# Case Study: A Small Helical Protein Against a WGR Domain

The target is the WGR domain-containing protein from Methylococcaceae.

Target sequence: MLTPVAYLEARDPARNIHRAYSIAYGQDLFGNWIVETTYGRIGAKGRTIVTIVGNEDEALKYVQKSLKRRQTAPKRIGVGYENRQS

Starting binder sequence: MTFNLSEKEYKIFQRFQRYLLEYERQLGRPLSKEEKLAVLEEFMKMFPKSLDKETRKVYKYFYRFLAEQ

Predicted structure:
Amino acid sequence: MLTPVAYLEARDPARNIHRAYSIAYGQDLFGNWIVETTYGRIGAKGRTIVTIVGNEDEALKYVQKSLKRRQTAPKRIGVGYENRQS
Amino acid sequence: MTFNLSEKEYKIFQRFQRYLLEYERQLGRPLSKEEKLAVLEEFMKMFPKSLDKETRKVYKYFYRFLAEQ
């Protein structure tokens, strides 16, 4: 069971932007530290990427980096991500 | 070391991990890092042409994963 960290949405209907992003981390059944990210259109299944890291500290650093990149979205793509499960 | 896998690639990665665990279970002792790499290399020799491109990609990642432990 992974620990969910965040679920974020970025919406700009004028430019047809309806993006969802979620991120969780933890250990899988083999004890590997992983980060699971899912992204795609809001309401769709999306695409899931599993990132394998060396330990918990690396998992947390990867999560922080990923969330920081979502915080810079206004400057990169003109729309911000908002937390929807705070 | 950090690497990204799709869901399908992650299932293949887990198959490699399960293979080594089952090998250790049947052997009755854990394998060293060097022994795990040797077992994996022999496994790939037995099935080089039958493996699809995704499995060969994941093999490279799994090999590096073991080597970095």

Every structure and outcome below was computed by a model that scores interfaces; none was measured in a laboratory.

## 1. Leu5 and Phe13

The first round made the substitutions p.Leu5Met/p.Phe13Glu in the binder. Leu5, in the first strand, paired through its backbone with target Val50 and rested its side chain on target Ile52. Phe13, in the first helix, covered the same Ile52.

The pair ranked worse than the starting design, which remained the current lead. Met5 kept the backbone hydrogen bond and touched both Val50 and Ile52, but Glu13 lost the contact with Ile52 and sat near target Asp28. Two negative charges close together probably repel, a likely contributor to the loss.

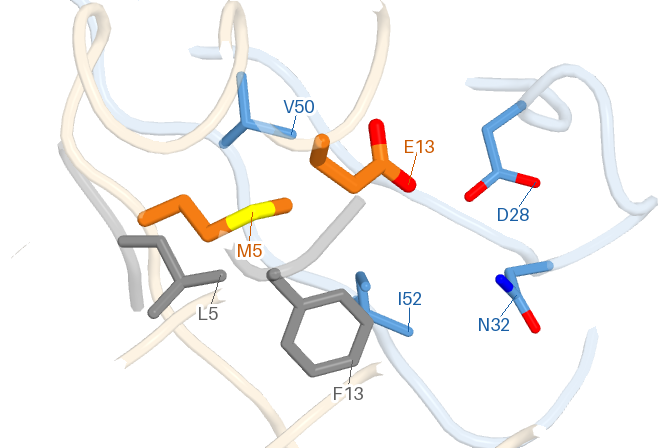
Binder substitutions p.Leu5Met/p.Phe13Glu near target residues Asp28, Asn32, Val50 and Ile52, with the old side chains in gray, the new ones in orange and the target in blue. Only one of the repeated predictions is pictured each time, with dashes for its possible hydrogen bonds; the text counts only contacts that most of the models share.

## 2. Ser6 and Arg18

Next came p.Ser6Leu/p.Arg18Tyr. Ser6, in the loop between the binder's first strand and first helix, made only glancing contact with target Thr48 and Ile49. Arg18, on the first helix, lay against target Phe30.

Predicted binding was essentially unchanged, and the starting design stayed in the lead. Leu6 still made only light contact, now reaching target Arg47 as well, while Tyr18 kept its place against Phe30. The likely reason is that neither substitution altered a major contact.

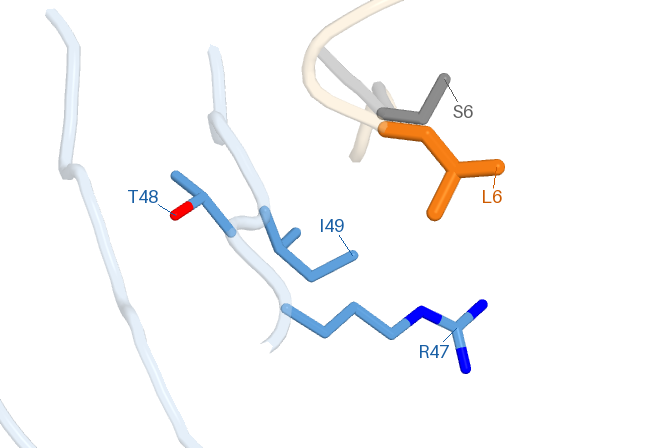
Binder substitution p.Ser6Leu beside target residues Arg47, Thr48 and Ile49.

## 3. Phe3 and Leu5

This round combined p.Phe3Gln/p.Leu5Val, two neighbors on the binder's edge strand. Phe3 formed a backbone hydrogen bond with target Ile52 and covered that residue with its ring. Leu5 paired with the backbone of target Val50 and also touched Ile52.

The modelled interface deteriorated, so the lead did not change. Both backbone hydrogen bonds survived, but neither new side chain covered Ile52; Val5 touched Val50 instead. Binder Tyr61 gained a contact with Ile52. Losing nonpolar cover over a nonpolar residue plausibly explains the decline, though the two substitutions cannot be separated.

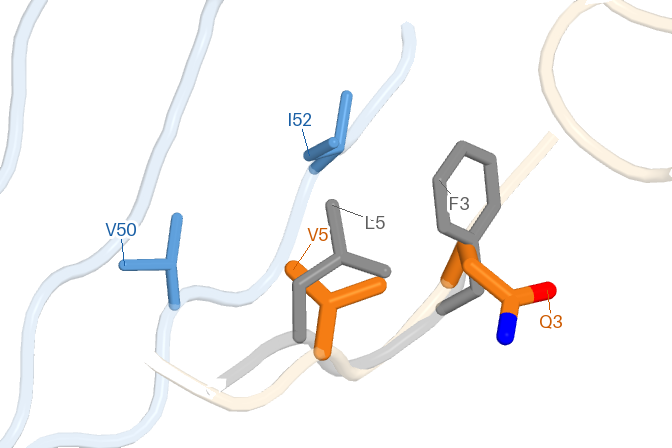
Binder substitutions p.Phe3Gln/p.Leu5Val facing target residues Val50 and Ile52.

## 4. Asn4 and Tyr10

The substitutions were p.Asn4Phe/p.Tyr10Ala. Asn4, on the binder's strand, touched target Ile49 and Thr51 and hydrogen-bonded to Thr51. Tyr10, on the first helix, hydrogen-bonded to target Asp28 and lay against Asp28, Val50 and Ile52.

Predicted affinity decreased sharply, and the starting design was retained. The model gave no reliable placement for the altered complex, so new contacts cannot be described. Alanine lacks both the ring and the hydroxyl of tyrosine, which may account for much of the loss, but Phe4 could also have contributed.

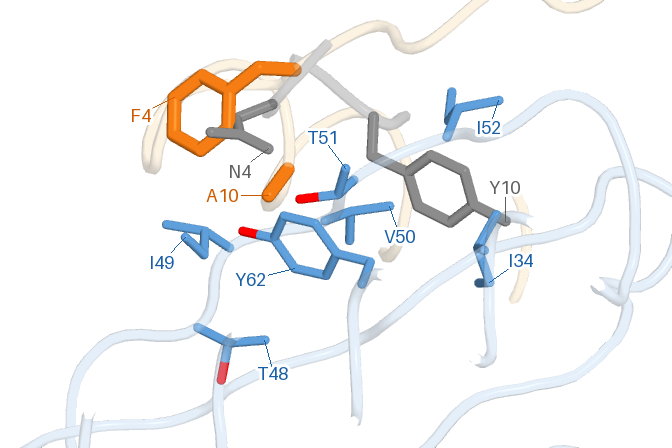
Binder substitutions p.Asn4Phe/p.Tyr10Ala with target residues Ile34, Thr48, Ile49, Val50, Thr51, Ile52 and Tyr62.

## 5. Glu7 and Arg18

Here the binder received p.Glu7Pro/p.Arg18Trp. Glu7, near the start of the first helix, touched target Thr48. Arg18, farther along that helix, lay against target Phe30.

The design ranked about level with the lead, which was kept. Pro7 still met Thr48 and Trp18 still met Phe30, although binder Asn4 lost its side-chain packing against Thr51. With both direct contacts preserved, a small net effect is unsurprising. Together with round 2, this suggests that position 18 tolerates an aromatic residue without a clear predicted gain.

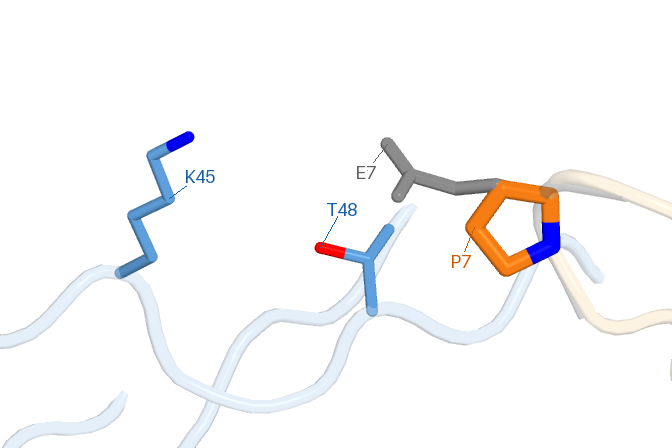
Binder substitution p.Glu7Pro near target residues Lys45 and Thr48.

## 6. Glu7 and Phe13

The next pair was p.Glu7Thr/p.Phe13Val. At this stage Glu7 touched target Thr48, and Phe13 covered target Ile52.

Predicted binding was weaker, leaving the starting design in the lead. Thr7 hydrogen-bonded to the backbone of Thr48, but Val13 no longer held any steady contact with the target. Nearby, binder Gln17 exchanged its hydrogen bond with target Asn32 for one with Asp28, and Gln14 came away from Phe30. Valine is smaller than phenylalanine and probably could not replace its cover over Ile52.

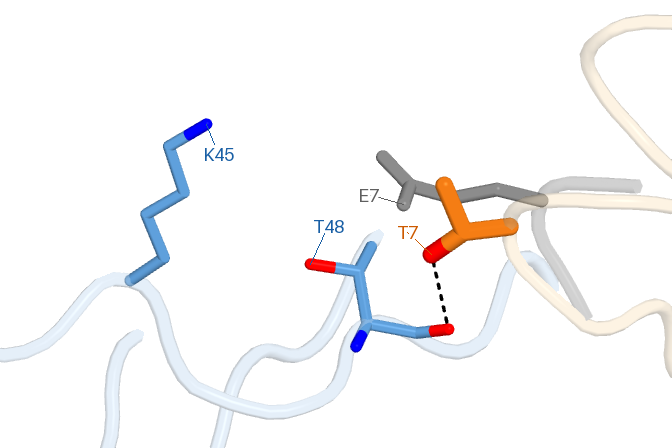
Binder substitution p.Glu7Thr near target residues Lys45 and Thr48.

## 7. Gln14 and Tyr63

This round tested p.Gln14Leu/p.Tyr63Lys. Gln14, on the binder's first helix, lay against target Phe30. Tyr63, on the third helix, had no steady contact with the target.

The modelled interface improved, and this design became the current lead. Leu14 still met Phe30, Lys63 remained free of the target, and binder Tyr10 gained a contact with target Ile34. A nonpolar side chain probably suits the aromatic Phe30 better than a polar one, but the contribution of Lys63 was not isolated.

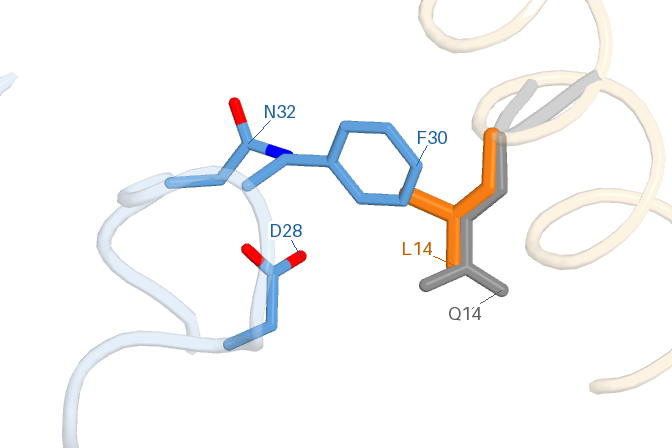
Binder substitution p.Gln14Leu with target residues Asp28, Phe30 and Asn32.

## 8. Phe3 and Leu5

Working from the new lead, the substitutions were p.Phe3Met/p.Leu5His. Phe3 still combined its backbone hydrogen bond to target Ile52 with side-chain cover of that residue. Leu5 still paired with Val50 and touched Ile52.

The variant ranked worse, so the lead from round 7 stood. His5 kept both of the contacts made by Leu5. Met3, however, lost the backbone hydrogen bond and made only light contact with Val50, Thr51 and Ile52, while binder Asn4 gained a hydrogen bond to target Tyr62. The weakened strand pairing at position 3 is a reasonable suspect.

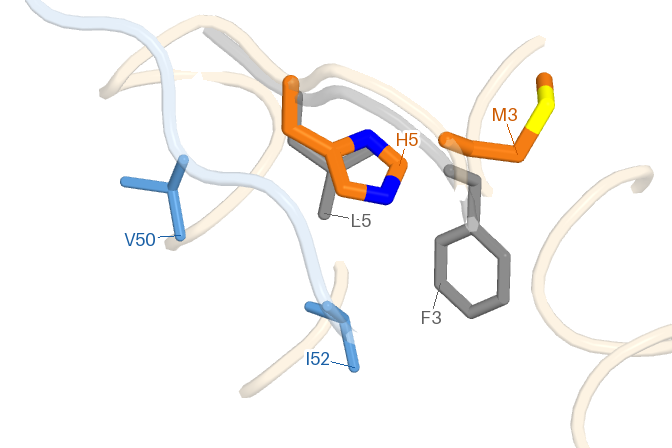
Binder substitutions p.Phe3Met/p.Leu5His facing target residues Val50 and Ile52.

## 9. Met1 and Leu5

The binder next took p.Met1Phe/p.Leu5Phe. Met1, in the loop at the chain's start, lightly brushed target Ile52, Val53, Gly54 and Glu58. Leu5 held its backbone bond to Val50 and its contact with Ile52.

Predicted binding was stronger, and the double variant became the current lead. Both phenylalanines met the same target residues as their predecessors, so the contact pattern alone does not explain the gain. Larger aromatic side chains may cover more nonpolar surface, but the two effects were not separated here.

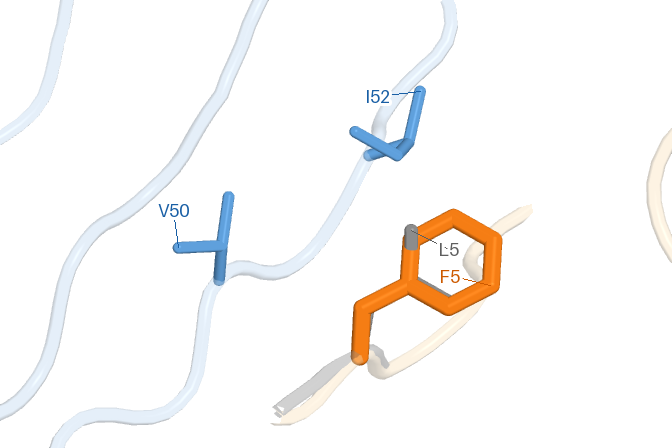
Binder substitution p.Leu5Phe near target residues Val50 and Ile52.

## 10. Thr2 and Asn4

The pair p.Thr2Glu/p.Asn4His altered two more strand residues. Thr2 touched target Val53. Asn4 touched target Ile49 and hydrogen-bonded to Thr51.

This version ranked better and was carried forward as the current lead. Glu2 now reached target Thr51, Val53 and Tyr62 and formed a salt bridge with Lys65. His4 kept the hydrogen bond to Thr51 and lay against both Thr51 and Tyr62. Opposite charges at Glu2 and Lys65, together with the wider contact, may have helped, but the round does not divide credit between the substitutions.

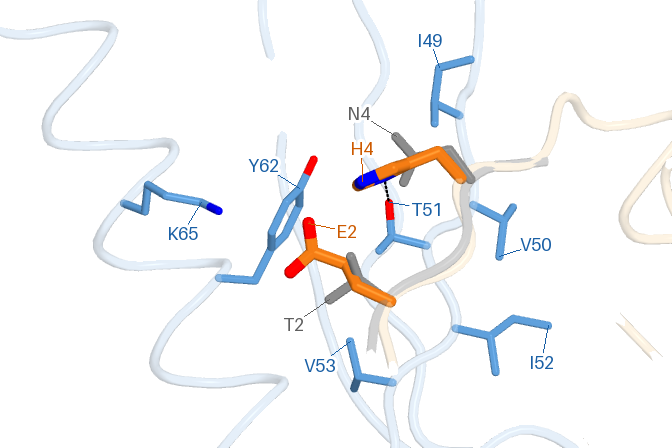
Binder substitutions p.Thr2Glu/p.Asn4His among target residues Ile49, Val50, Thr51, Ile52, Val53, Tyr62 and Lys65.

## 11. Glu2 and Phe5

This round applied p.Glu2Met/p.Phe5Leu. Glu2 held the salt bridge with target Lys65 and touched Thr51, Val53 and Tyr62. Phe5 paired with Val50 and covered Ile52.

Predicted affinity was practically unchanged, and the lead from round 10 was kept. Met2 gave up the salt bridge but retained the other three contacts; Leu5 preserved everything Phe5 had done. The shared nonpolar contacts may have offset the lost charge pairing.

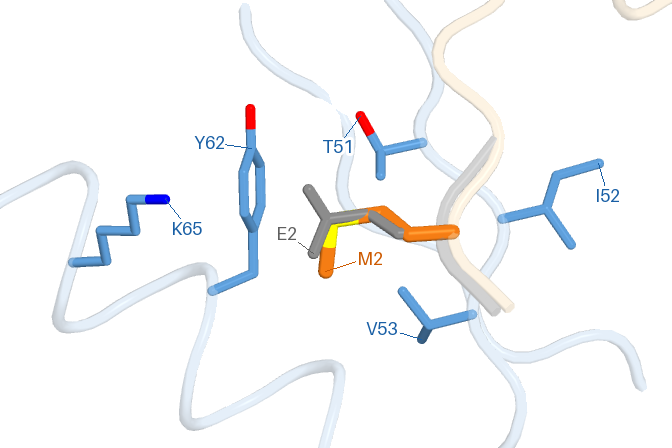
Binder substitution p.Glu2Met near target residues Thr51, Ile52, Val53, Tyr62 and Lys65.

## 12. Glu7 and Phe13

The substitutions p.Glu7Leu/p.Phe13Ala fell on the binder's first helix. Glu7 touched target Thr48, and Phe13 covered target Ile52.

The modelled interface deteriorated, so the lead was unchanged. Leu7 still met Thr48, but Ala13 had no steady target contact. Binder Phe1 also lost its contacts with Ile52 and Gly54, while Tyr61 gained one with Ile52. Alanine is probably too small to replace the phenylalanine, although Leu7 may share responsibility.

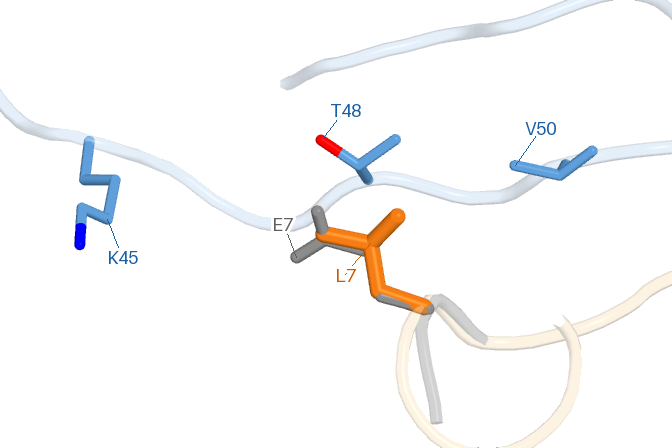
Binder substitution p.Glu7Leu near target residues Lys45, Thr48 and Val50.

## 13. Glu2 and Phe3

Two strand substitutions followed: p.Glu2Met/p.Phe3Leu. Glu2 made the Lys65 salt bridge and its three neighboring contacts, while Phe3 hydrogen-bonded through its backbone to target Ile52 and covered it.

The result ranked about the same, and the lead stayed in place. Met2 again kept Thr51, Val53 and Tyr62 without the salt bridge. Leu3 retained the backbone bond but not the side-chain contact. The preserved strand pairing may have limited the damage.

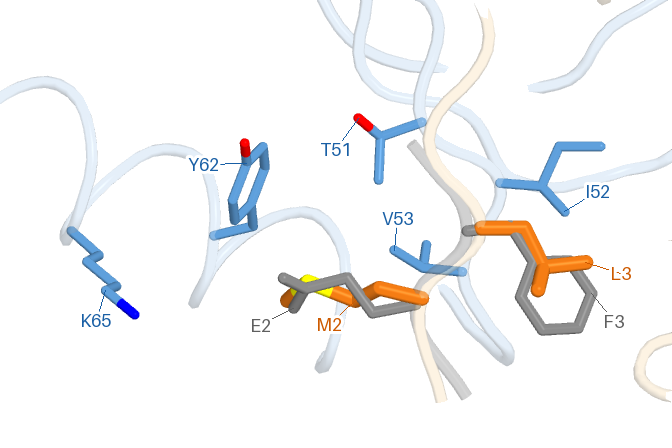
Binder substitutions p.Glu2Met/p.Phe3Leu with target residues Thr51, Ile52, Val53, Tyr62 and Lys65.

## 14. Glu7 and Tyr10

The round joined p.Glu7Gln/p.Tyr10Asn. Glu7 touched target Thr48. Tyr10 hydrogen-bonded to target Asp28 and touched Asp28, Ile34, Val50 and Ile52.

Predicted binding was greatly reduced, and the lead was retained. The model offered no dependable arrangement from which to read new contacts. Asparagine is polar but lacks tyrosine's aromatic ring, so lost nonpolar cover is a plausible cause, with Gln7 a possible contributor.

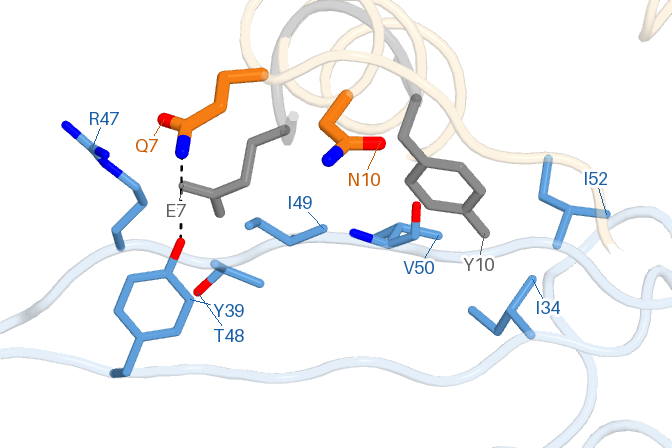
Binder substitutions p.Glu7Gln/p.Tyr10Asn with target residues Ile34, Tyr39, Arg47, Thr48, Ile49, Val50 and Ile52.

## 15. Phe5 and Gln17

Here p.Phe5Leu was paired with p.Gln17Met. Phe5 had its usual backbone bond to target Val50 and contact with Ile52. Gln17, on the first helix, lay against target Phe30 and hydrogen-bonded to Asn32.

There was no clear change in predicted binding, so the lead held. Leu5 kept both contacts. Met17 stayed against Phe30 but lost the hydrogen bond to Asn32, a loss that its nonpolar contact with the aromatic ring may have balanced.

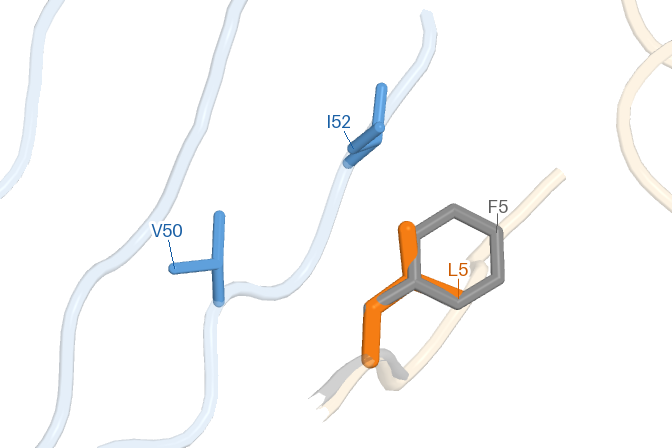
Binder substitution p.Phe5Leu near target residues Val50 and Ile52.

## 16. Phe5 and Ser6

The next substitutions were p.Phe5Leu/p.Ser6Gly. Phe5 bridged target Val50 and Ile52 as before, and Ser6 only grazed Thr48 and Ile49.

The variant ranked roughly equal to the lead, which did not change. Leu5 and Gly6 reproduced the earlier contacts, although binder Glu2 lost its contact with Val53. The small role of the Ser6 side chain probably explains its tolerance.

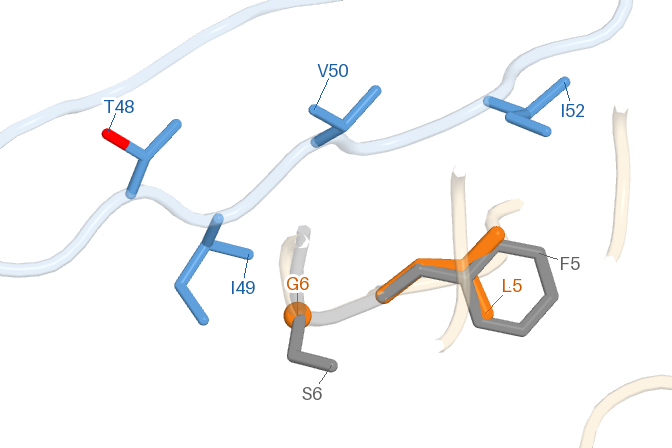
Binder substitutions p.Phe5Leu/p.Ser6Gly near target residues Thr48, Ile49, Val50 and Ile52.

## 17. Phe5 and Glu7

This round introduced p.Phe5Trp/p.Glu7Ile. Phe5 paired with target Val50 and covered Ile52; Glu7 touched Thr48.

Predicted binding was much weaker, and the lead remained. Trp5 and Ile7 kept the direct contacts of the residues they replaced, but binder Phe3 lost its side-chain contact with Ile52. Tryptophan's extra bulk may have crowded the strand, yet the contacts do not fully explain so large a drop.

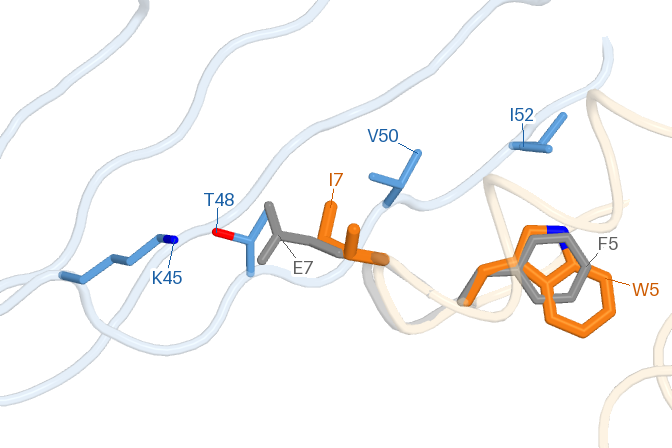
Binder substitutions p.Phe5Trp/p.Glu7Ile near target residues Lys45, Thr48, Val50 and Ile52.

## 18. Glu7 and Gln17

The substitutions were p.Glu7Leu/p.Gln17Arg. Glu7 touched target Thr48, while Gln17 lay against Phe30 and hydrogen-bonded to Asn32.

The design ranked far worse and was not carried forward. Leu7 still met Thr48, and Arg17 kept both earlier contacts while adding a hydrogen bond to the backbone of Phe30. Binder Phe1, however, came away from Ile52, Val53 and Gly54. That lost nonpolar contact may have contributed, but it does not clearly account for the size of the decline.

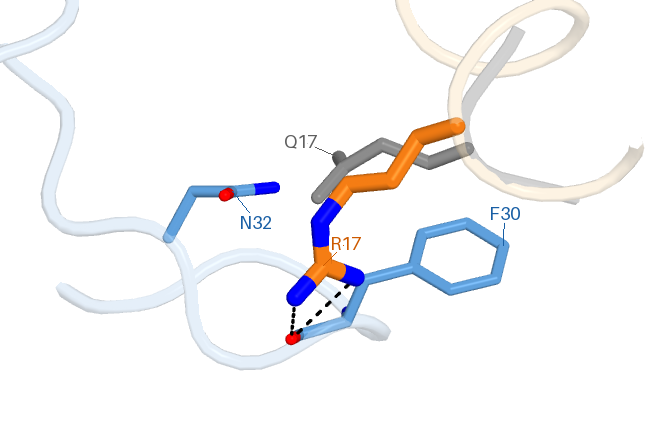
Binder substitution p.Gln17Arg near target residues Phe30 and Asn32.

## The final design and its lessons

The overall best was the design from round 10, predicted to bind far better than the start. It carried p.Met1Phe/p.Thr2Glu/p.Asn4His/p.Leu5Phe/p.Gln14Leu/p.Tyr63Lys.

Final binder sequence: FEFHFSEKEYKIFLRFQRYLLEYERQLGRPLSKEEKLAVLEEFMKMFPKSLDKETRKVYKYFKRFLAEQ

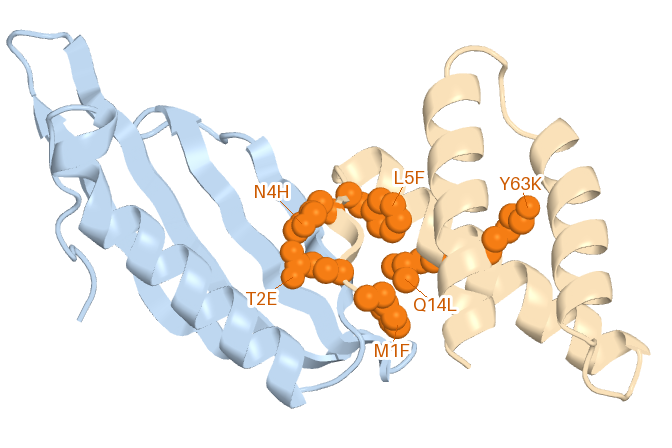
The final complex, with the target in pale blue, the binder in pale orange and the side chains that differ from the start as orange spheres.

The predictions favor a binder whose edge strand pairs with target Val50 and Ile52 while its first helix covers Ile52 and Phe30. At position 3, keep the backbone bond and prefer a nonpolar residue; Phe is the safest choice, and Leu was tolerated. At position 5, Phe and Leu performed similarly, whereas Trp appeared only in a much weaker pair.

Tyr10 deserves particular protection: both variants that replaced it fell sharply, though each carried another substitution. Phe13 also merits keeping, since Glu, Val and Ala all accompanied weaker predictions and lost the Ile52 contact. Near Phe30, Leu14 is favored, while position 18 accepted Arg, Tyr or Trp. Gln17 could become Met without clear loss, but Arg arrived in a much weaker pair.

At the strand's start, Glu2 and His4 improved the design together. Glu2 can pair with Lys65, yet Met2 ranked similarly, so that salt bridge is useful but not demonstrably essential. Glu7 is best left alone: no replacement brought a gain, though none was tested by itself. Position 6 matters little. Above all, avoid putting negative charge near Asp28 or stripping nonpolar cover from Ile52.